Scientist: The target is an anti-sigma factor antagonist from Pseudomonadota: MKLNHKDFNGARLVTVCEDRIDAVCAIQFKDEMRKLTDEGPNRVVLDMSQVQFLDSSGLGAVVAVLKAKKSEQSLELASLQPAVHKVFRLTRMDTVFSIHDDATAAIESVANAS

The starting nanobody, numbered sequentially along the chain, is: DVQLVESGGGLVQAGGSLRLSCAASGFSISTAFLYWGRQAPGKGREWVSFIFVPVGFSAYASSVKGRFTISRDNAKNTLYLQMNNLKPEDTALYYCAKVTIREDEVTESWGQGTQVTVSS

Co-folded model of the target and the binder:
């Protein structure tokens, strides 16, 4: 499992450099994401633009990262391909995560007070 | 072979409580993504609560948060919904559902539902 990251505008952009998040790599994904979220900015945006497939184990790994985050942290998703977005919609996880159309735009935005 | 059978519905006065059960067969709930949904008369389907059993993660619709609790018993292969402080607007057909994720499709399997009617 290969994850790249960079920090921009007080957020950390993490890019999944794999075409699948599935049972083969789910444990490694969780471990690498925990390292990337333990130190650094509180806002983390996960760029999933390269991910073509996500099974139940992969979904579980993404959810486990959200569950493990500190209360001051956020985990947001971006650039979901249509098949992956359908998984989030049908599992109702789109009501739990903030999902952005574009990872770059998400990192450049600033959360507005409402 | 996936079957979901809901039970525990009925007529209850506002402020009352009910516990719904969803007996699952044909799969193990311990590895599944499950949810409770409801459909009120003349309205579309609404999700109520979900649970992703492998990671122990659950969430609730804002309209039921603090009043409803989703739980499971893996040994009985059964999902539960405890509904407290019921309101007339909770009146609906309640159903449980399983989400199946395959390489070429994502599908839902639904039970027949159990009716909950809350009188004022």
């Amino acid at each position: 499992m290969k994850l790249n990251h960079k920090d921009f505008n007080g957020a950390r952009l993490v890019t999944v450099c794999e075409d699948r998040i599935d049972a083969v790599c789910a444990i490694q994904f969780k471990d690498e994401m925990r390292k990337l979220t333990d130190e650094g900015p509180n806002r983390v945006v996960l760029d999933m633009s390269q991910v073509q497939f996500l099974d139940s184990s992969g979904l579980g790994a993404v959810v486990a990262v959200l569950k493990a985050k500190k209360s001051e942290q956020s985990l947001e998703l971006a650039s979901l391909q249509p098949a992956v977005h359908k998984v989030f919609r049908l599992t109702r996880m789109d009501t739990v995560f903030s999902i952005h159309d574009d990872a770059t735009a998400a990192i450049e935005s600033v959360a507005n007070a409402s | 072979d996936v079957q979901l059978v809901e039970s525990g519905g009925g007529l209850v006065q506002a402020g009352g409580s009910l516990r719904l059960s969803c007996a699952a067969s044909g799969f193990s709930i311990s590895t599944a993504f499950l949810y409770w949904g409801r459909q009120a008369p003349g309205k579309g389907r609404e999700w109520v609560s979900f649970i992703f059993v492998p990671v122990g993660f659950s969430a609730y619709a804002s309209s039921v948060k603090g009043r409803f609790t989703i739980s499971r018993d893996n040994a009985k292969n059964t999902l539960y919904l405890q509904m407290n402080n019921l309101k007339p607007e909770d009146t609906a057909l309640y159903y449980c559902a399983k989400v199946t994720i395959r390489e070429d499709e994502v599908t839902e399997s639904w039970g027949q539902g159990t009716q909950v009617t809350v009188s004022s």

Colleague: Every structure, gain, loss and neutral result here is a computational estimate, not a measurement.

Scientist: The binder's Glu108, in CDR3, only grazes target Leu90. Does arginine in its place improve binding?

Colleague: No, it's predicted to be roughly neutral, so the starting sequence remains the working design. Arg108 hydrogen-bonds to the backbone of Leu90, apparently for little net benefit.

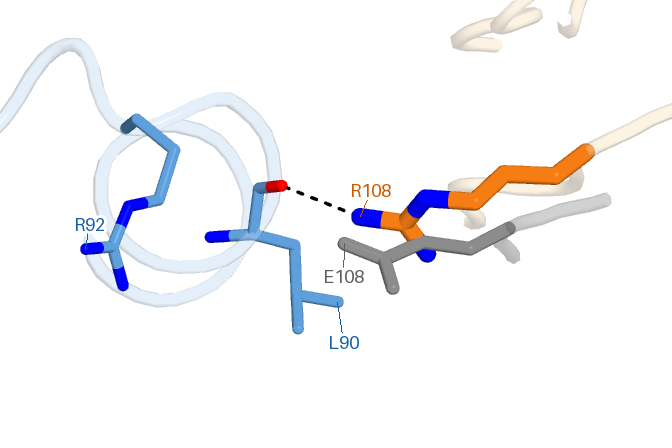
Arginine (orange) in place of Glu108 (gray), with target Leu90 and Arg92 in blue. Dashes in these pictures mark polar contacts in a single prediction; only those that persist from model to model count as bonds in the text.

Scientist: Phe57 in CDR2 lies against target Val63, Lys67, Met93 and Val96. Suppose serine took its place. What would happen?

Colleague: Binding is expected to weaken, so Phe57 stays. The variant can't be placed reliably on the target, but a small polar side chain presumably cannot cover that largely hydrophobic patch.

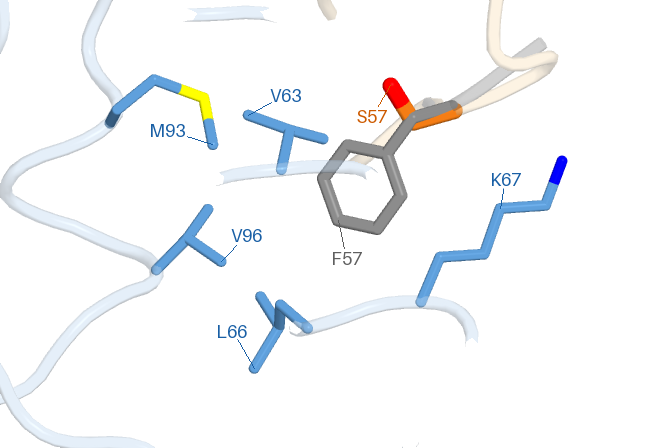
Serine in place of Phe57, overlaid on the earlier design's pose, with target Val63, Leu66, Lys67, Met93 and Val96.

Scientist: What is expected from glycine in place of Arg102, a CDR3 residue that just brushes target Phe53?

Colleague: Binding is likely comparable, and Arg102 is retained. Glycine's contact is equally faint, suggesting that this side chain contributes little.

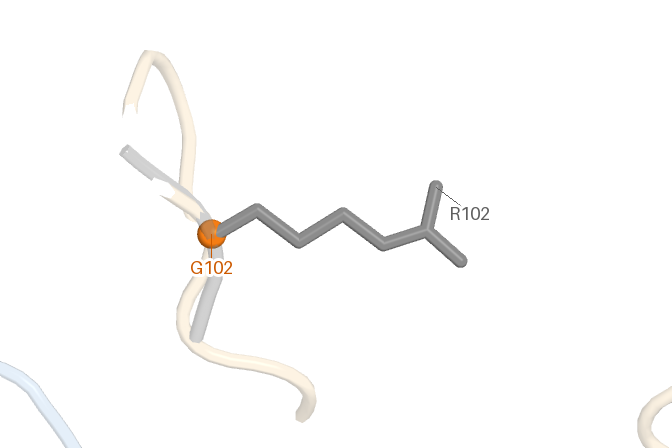
Glycine in place of Arg102, with no target residue near enough to draw.

Scientist: The backbone of Gly56 in CDR2 hydrogen-bonds to target Lys67. Does aspartate there improve binding?

Colleague: Yes, by prediction, and Asp56 joins the working design. The backbone bond persists, while binder Phe52 gains contact with target Met93, and binder Val55 with target Val63. Replacing flexible glycine may steady the loop, and a negative charge may suit the nearby lysine.

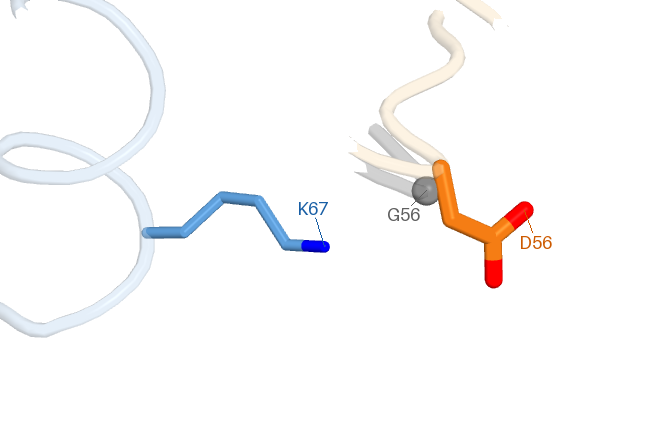
Aspartate in place of Gly56, with target Lys67.

Scientist: Phe52 in CDR2 now rests on target Ser56, Leu59, Gly60 and Met93. What if isoleucine replaced it?

Colleague: Predicted binding weakens, so the working design is unchanged. Ile52 meets target Val63 instead, binder Val55 loses that contact, and binder Tyr35 and Glu108 let go of target Arg92. In this setting, the new packing seems not to repay those losses.

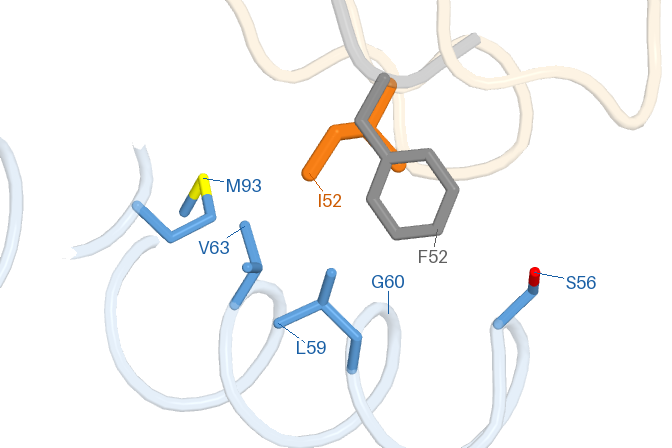
Isoleucine in place of Phe52, with target Ser56, Leu59, Gly60, Val63 and Met93.

Scientist: In the working design, Glu108 forms a salt bridge with target Arg92. How should phenylalanine in its place compare?

Colleague: Binding is predicted to be greatly improved, and Phe108 is carried forward. The salt bridge goes and the ring only skims target Leu90, so its own contacts don't explain the gain. The effect may be indirect: among other shifts, binder Ile101 gains a backbone-to-backbone hydrogen bond with target Ser56, and binder Phe33 settles onto target Leu59, although binder Phe52 and Phe57 leave target Met93.

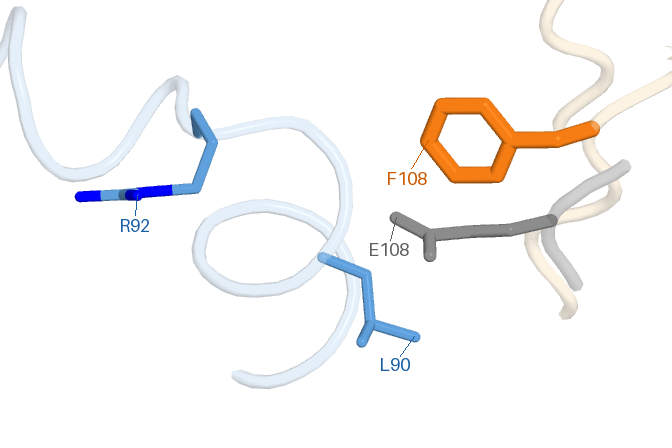
Phenylalanine in place of Glu108, with target Leu90 and Arg92.

Scientist: Val106 in CDR3 nestles against target Val87, Leu90 and Thr91. Does leucine there improve binding?

Colleague: No, it makes predicted binding worse, and Val106 stays. Leucine keeps Val87 and Leu90 but loses Thr91. The more compact valine probably fits this helix face better.

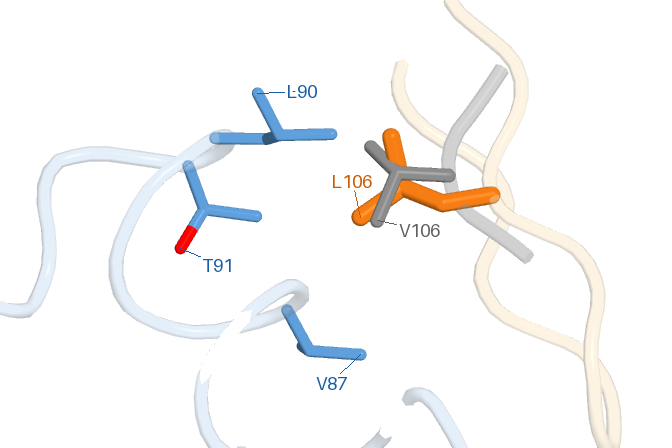
Leucine in place of Val106, with target Val87, Leu90 and Thr91.

Scientist: Val55 in CDR2 touches target Gly60, Val63 and Ala64, and its backbone hydrogen-bonds to Lys67. Suppose methionine were introduced there?

Colleague: Binding would be expected to weaken, so valine is kept. Methionine preserves all of those contacts except Gly60. A long, flexible chain may sit less snugly on the shallow surface that glycine and alanine offer.

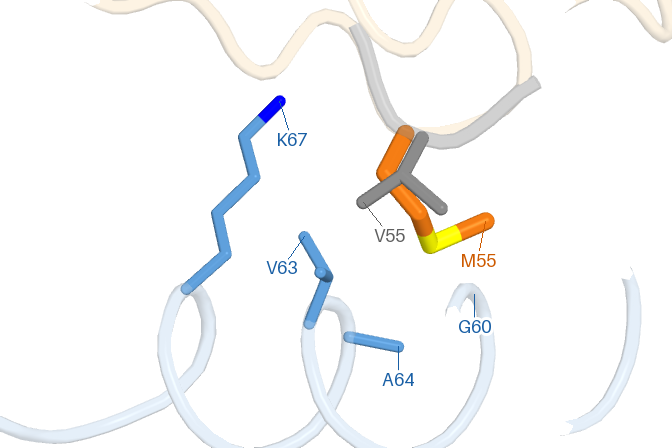
Methionine in place of Val55, with target Gly60, Val63, Ala64 and Lys67.

Scientist: What is the outlook for alanine in place of Val99, in CDR3, which scarcely reaches target Thr91?

Colleague: Predicted binding is impaired, and Val99 remains. Alanine makes no lasting contact, and binder Ile101 loses its hydrogen bonds to target Ser56 and its packing against Leu59. Valine may therefore support the loop's shape.

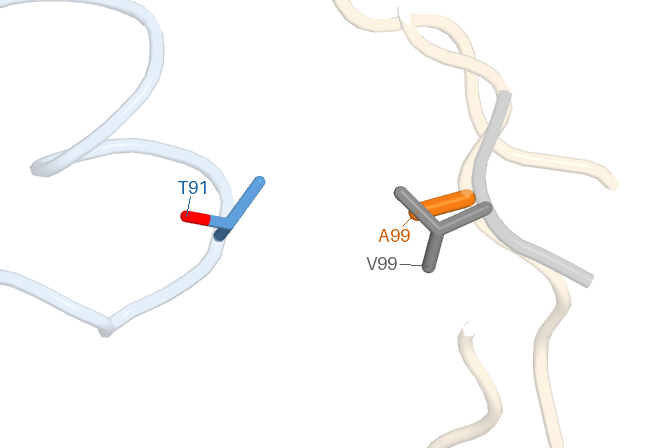
Alanine in place of Val99, with target Thr91.

Scientist: Binder Phe52 currently covers target Leu59 and Gly60. Does serine in its place help?

Colleague: No, modelled binding is far worse, and the substitution is dropped. Serine makes only glancing contact with target Val63, and binder Val55 loses its backbone bond to target Lys67. The position seems to need nonpolar bulk.

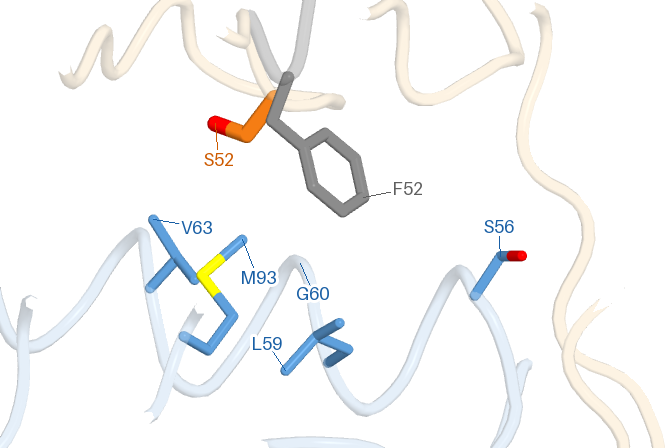
Serine in place of Phe52, with target Ser56, Leu59, Gly60, Val63 and Met93.

Scientist: Asp104 in CDR3 contacts target Phe53 and Ala83 and hydrogen-bonds to the backbone of Leu54. What would glutamine there do?

Colleague: Little change is expected, so Asp104 stays. Glutamine keeps both packing contacts and bonds to the backbone of target Gln52 instead, which looks like an even trade.

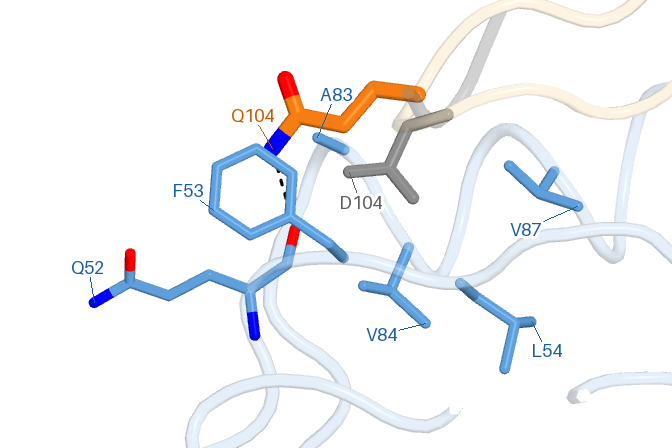
Glutamine in place of Asp104, with target Gln52, Phe53, Leu54 and Ala83.

Scientist: With Phe108 in the working design, what is expected from isoleucine in place of Phe52, whose ring lies on target Leu59 and Gly60?

Colleague: Binding is predicted to improve, and Ile52 is adopted. It packs against target Val63 and Met93. Binder Asp56 gains a salt bridge to target Lys67, binder Tyr35 bonds to the backbone of target Thr91, and binder Phe33 trades target Thr91 and Met93 for Ser56. Only position 108 separates this from the earlier isoleucine variant, so the substitution's value depends on that residue, perhaps through how the binder is seated.

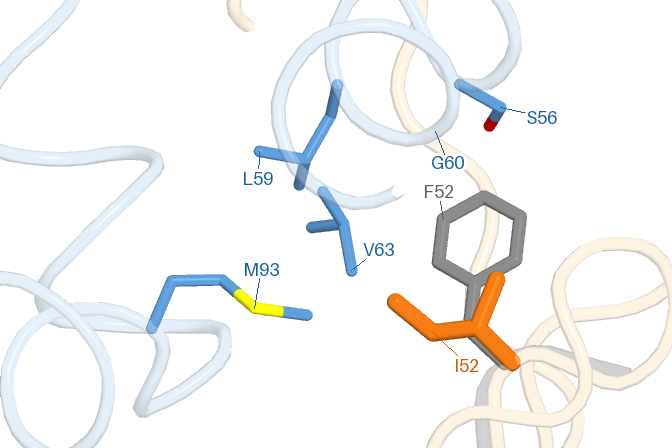
Isoleucine in place of Phe52, with target Ser56, Leu59, Gly60, Val63 and Met93.

Scientist: Binder Asp56 now holds target Lys67 by both a backbone hydrogen bond and a salt bridge. Does glutamate there improve binding?

Colleague: No, it's computed to be about neutral, and Asp56 is retained. The backbone bond survives without the salt bridge, suggesting that the bridge itself matters little.

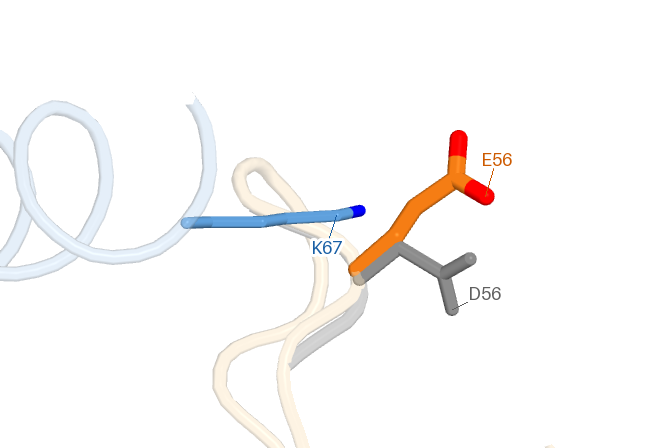
Glutamate in place of Asp56, with target Lys67.

Scientist: Glu103 in CDR3 forms a salt bridge with Arg20, on a target loop. Suppose aspartate replaced it?

Colleague: Predicted binding hardly changes, so Glu103 stays. Aspartate keeps the bridge and adds a backbone-to-backbone hydrogen bond with target Leu54. Either acid seems able to reach the arginine.

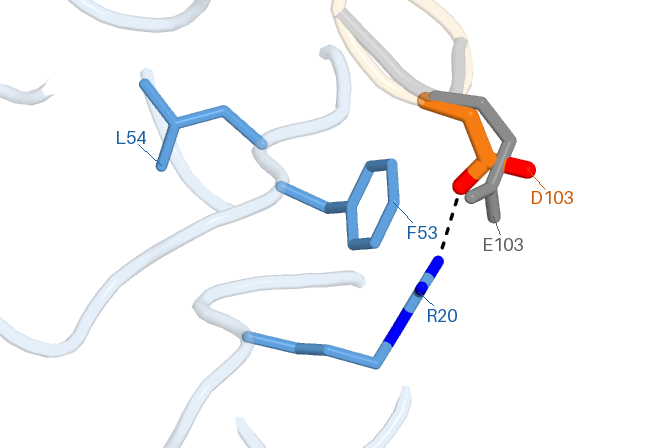
Aspartate in place of Glu103, with target Arg20, Phe53 and Leu54.

Scientist: Phe33 in CDR1 leans on target Ser56 and Leu59. How should asparagine in its place fare?

Colleague: Binding is expected to be severely impaired, and Phe33 is kept. Asparagine hardly reaches either residue. Binder Val55 also loses target Gly60 and Val63, and binder Asp56 its backbone bond to target Lys67, so the ring may help seat CDR2 along this helix.

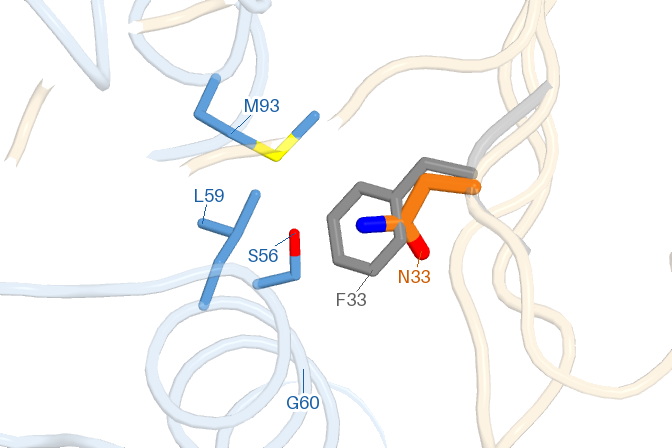
Asparagine in place of Phe33, with target Ser56, Leu59, Gly60 and Met93.

Scientist: Binder Val55 still touches target Gly60, Val63 and Ala64, with its backbone bonded to Lys67. Does serine there improve binding?

Colleague: No, the prediction is worse, so valine stays. Serine keeps only Ala64 and the backbone bond. Together with methionine, this suggests a preference for a compact, branched hydrophobic residue.

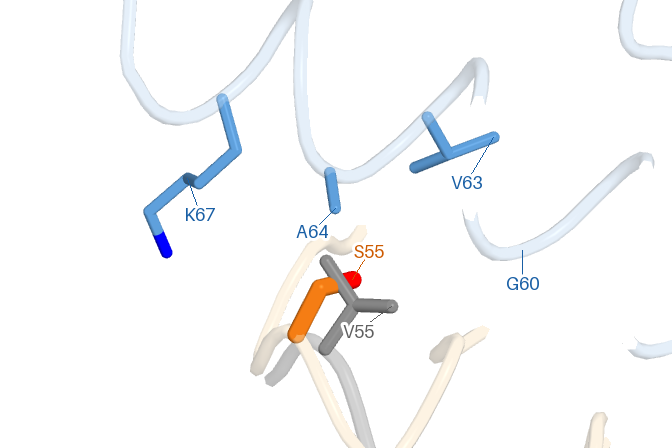
Serine in place of Val55, with target Gly60, Val63, Ala64 and Lys67.

Scientist: What would happen with tyrosine in place of binder Phe33, which sits on target Ser56 and Leu59?

Colleague: Probably little change in modelled binding, and Phe33 remains. Tyrosine keeps both contacts, adds target Met93, and hydrogen-bonds to the backbones of target Ser56 and Gly60. Those gains may only offset the cost of taking its hydroxyl out of water. The ring appears to be what counts.

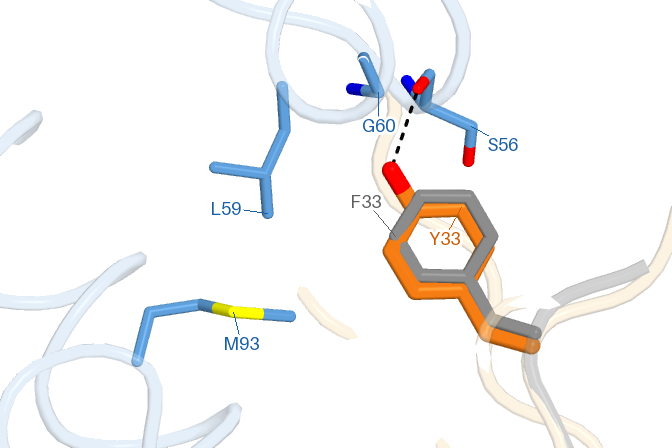
Tyrosine in place of Phe33, with target Ser56, Leu59, Gly60 and Met93.

Scientist: Which design is best overall?

Colleague: The one with isoleucine in place of Phe52, aspartate in place of Gly56 and phenylalanine in place of Glu108, predicted to bind far better than the start: DVQLVESGGGLVQAGGSLRLSCAASGFSISTAFLYWGRQAPGKGREWVSFIIVPVDFSAYASSVKGRFTISRDNAKNTLYLQMNNLKPEDTALYYCAKVTIREDEVTFSWGQGTQVTVSS

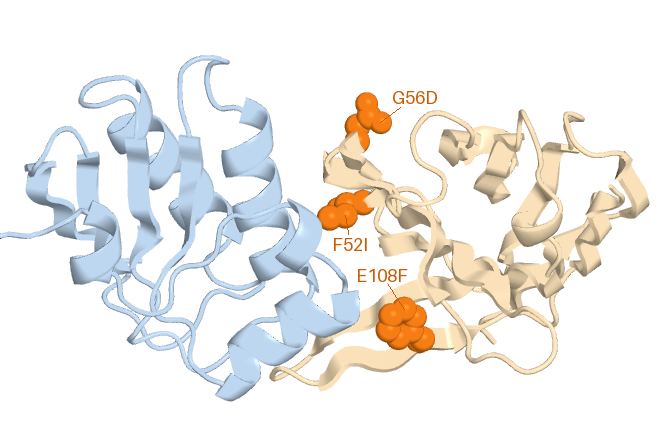
The final complex, with the target pale blue, the binder pale orange and the substituted side chains as orange spheres.

Scientist: So what does this target want from a binder?

Colleague: The predictions favor closely fitted hydrophobic contact with its helices, from Leu59 to Lys67 and from Val87 to Val96. On the binder, that means aromatic rings at 33 and 57, valines at 55 and 106, and a supporting valine at 99. Phenylalanine is favored at 108, and isoleucine at 52 only alongside it. Binder Trp47, Phe50 and Ile101 also line the interface, though no variant tests them.

The polar positions look more tolerant. Either acid serves at binder 56 and 103, facing target Lys67 and Arg20 respectively, and aspartate or glutamine serves at 104. The predictions argue against small polar residues at 33, 52, 55 or 57, longer chains at 55 or 106, and trimming 99 to alanine. An extra hydrogen bond alone is no reason to expect tighter binding.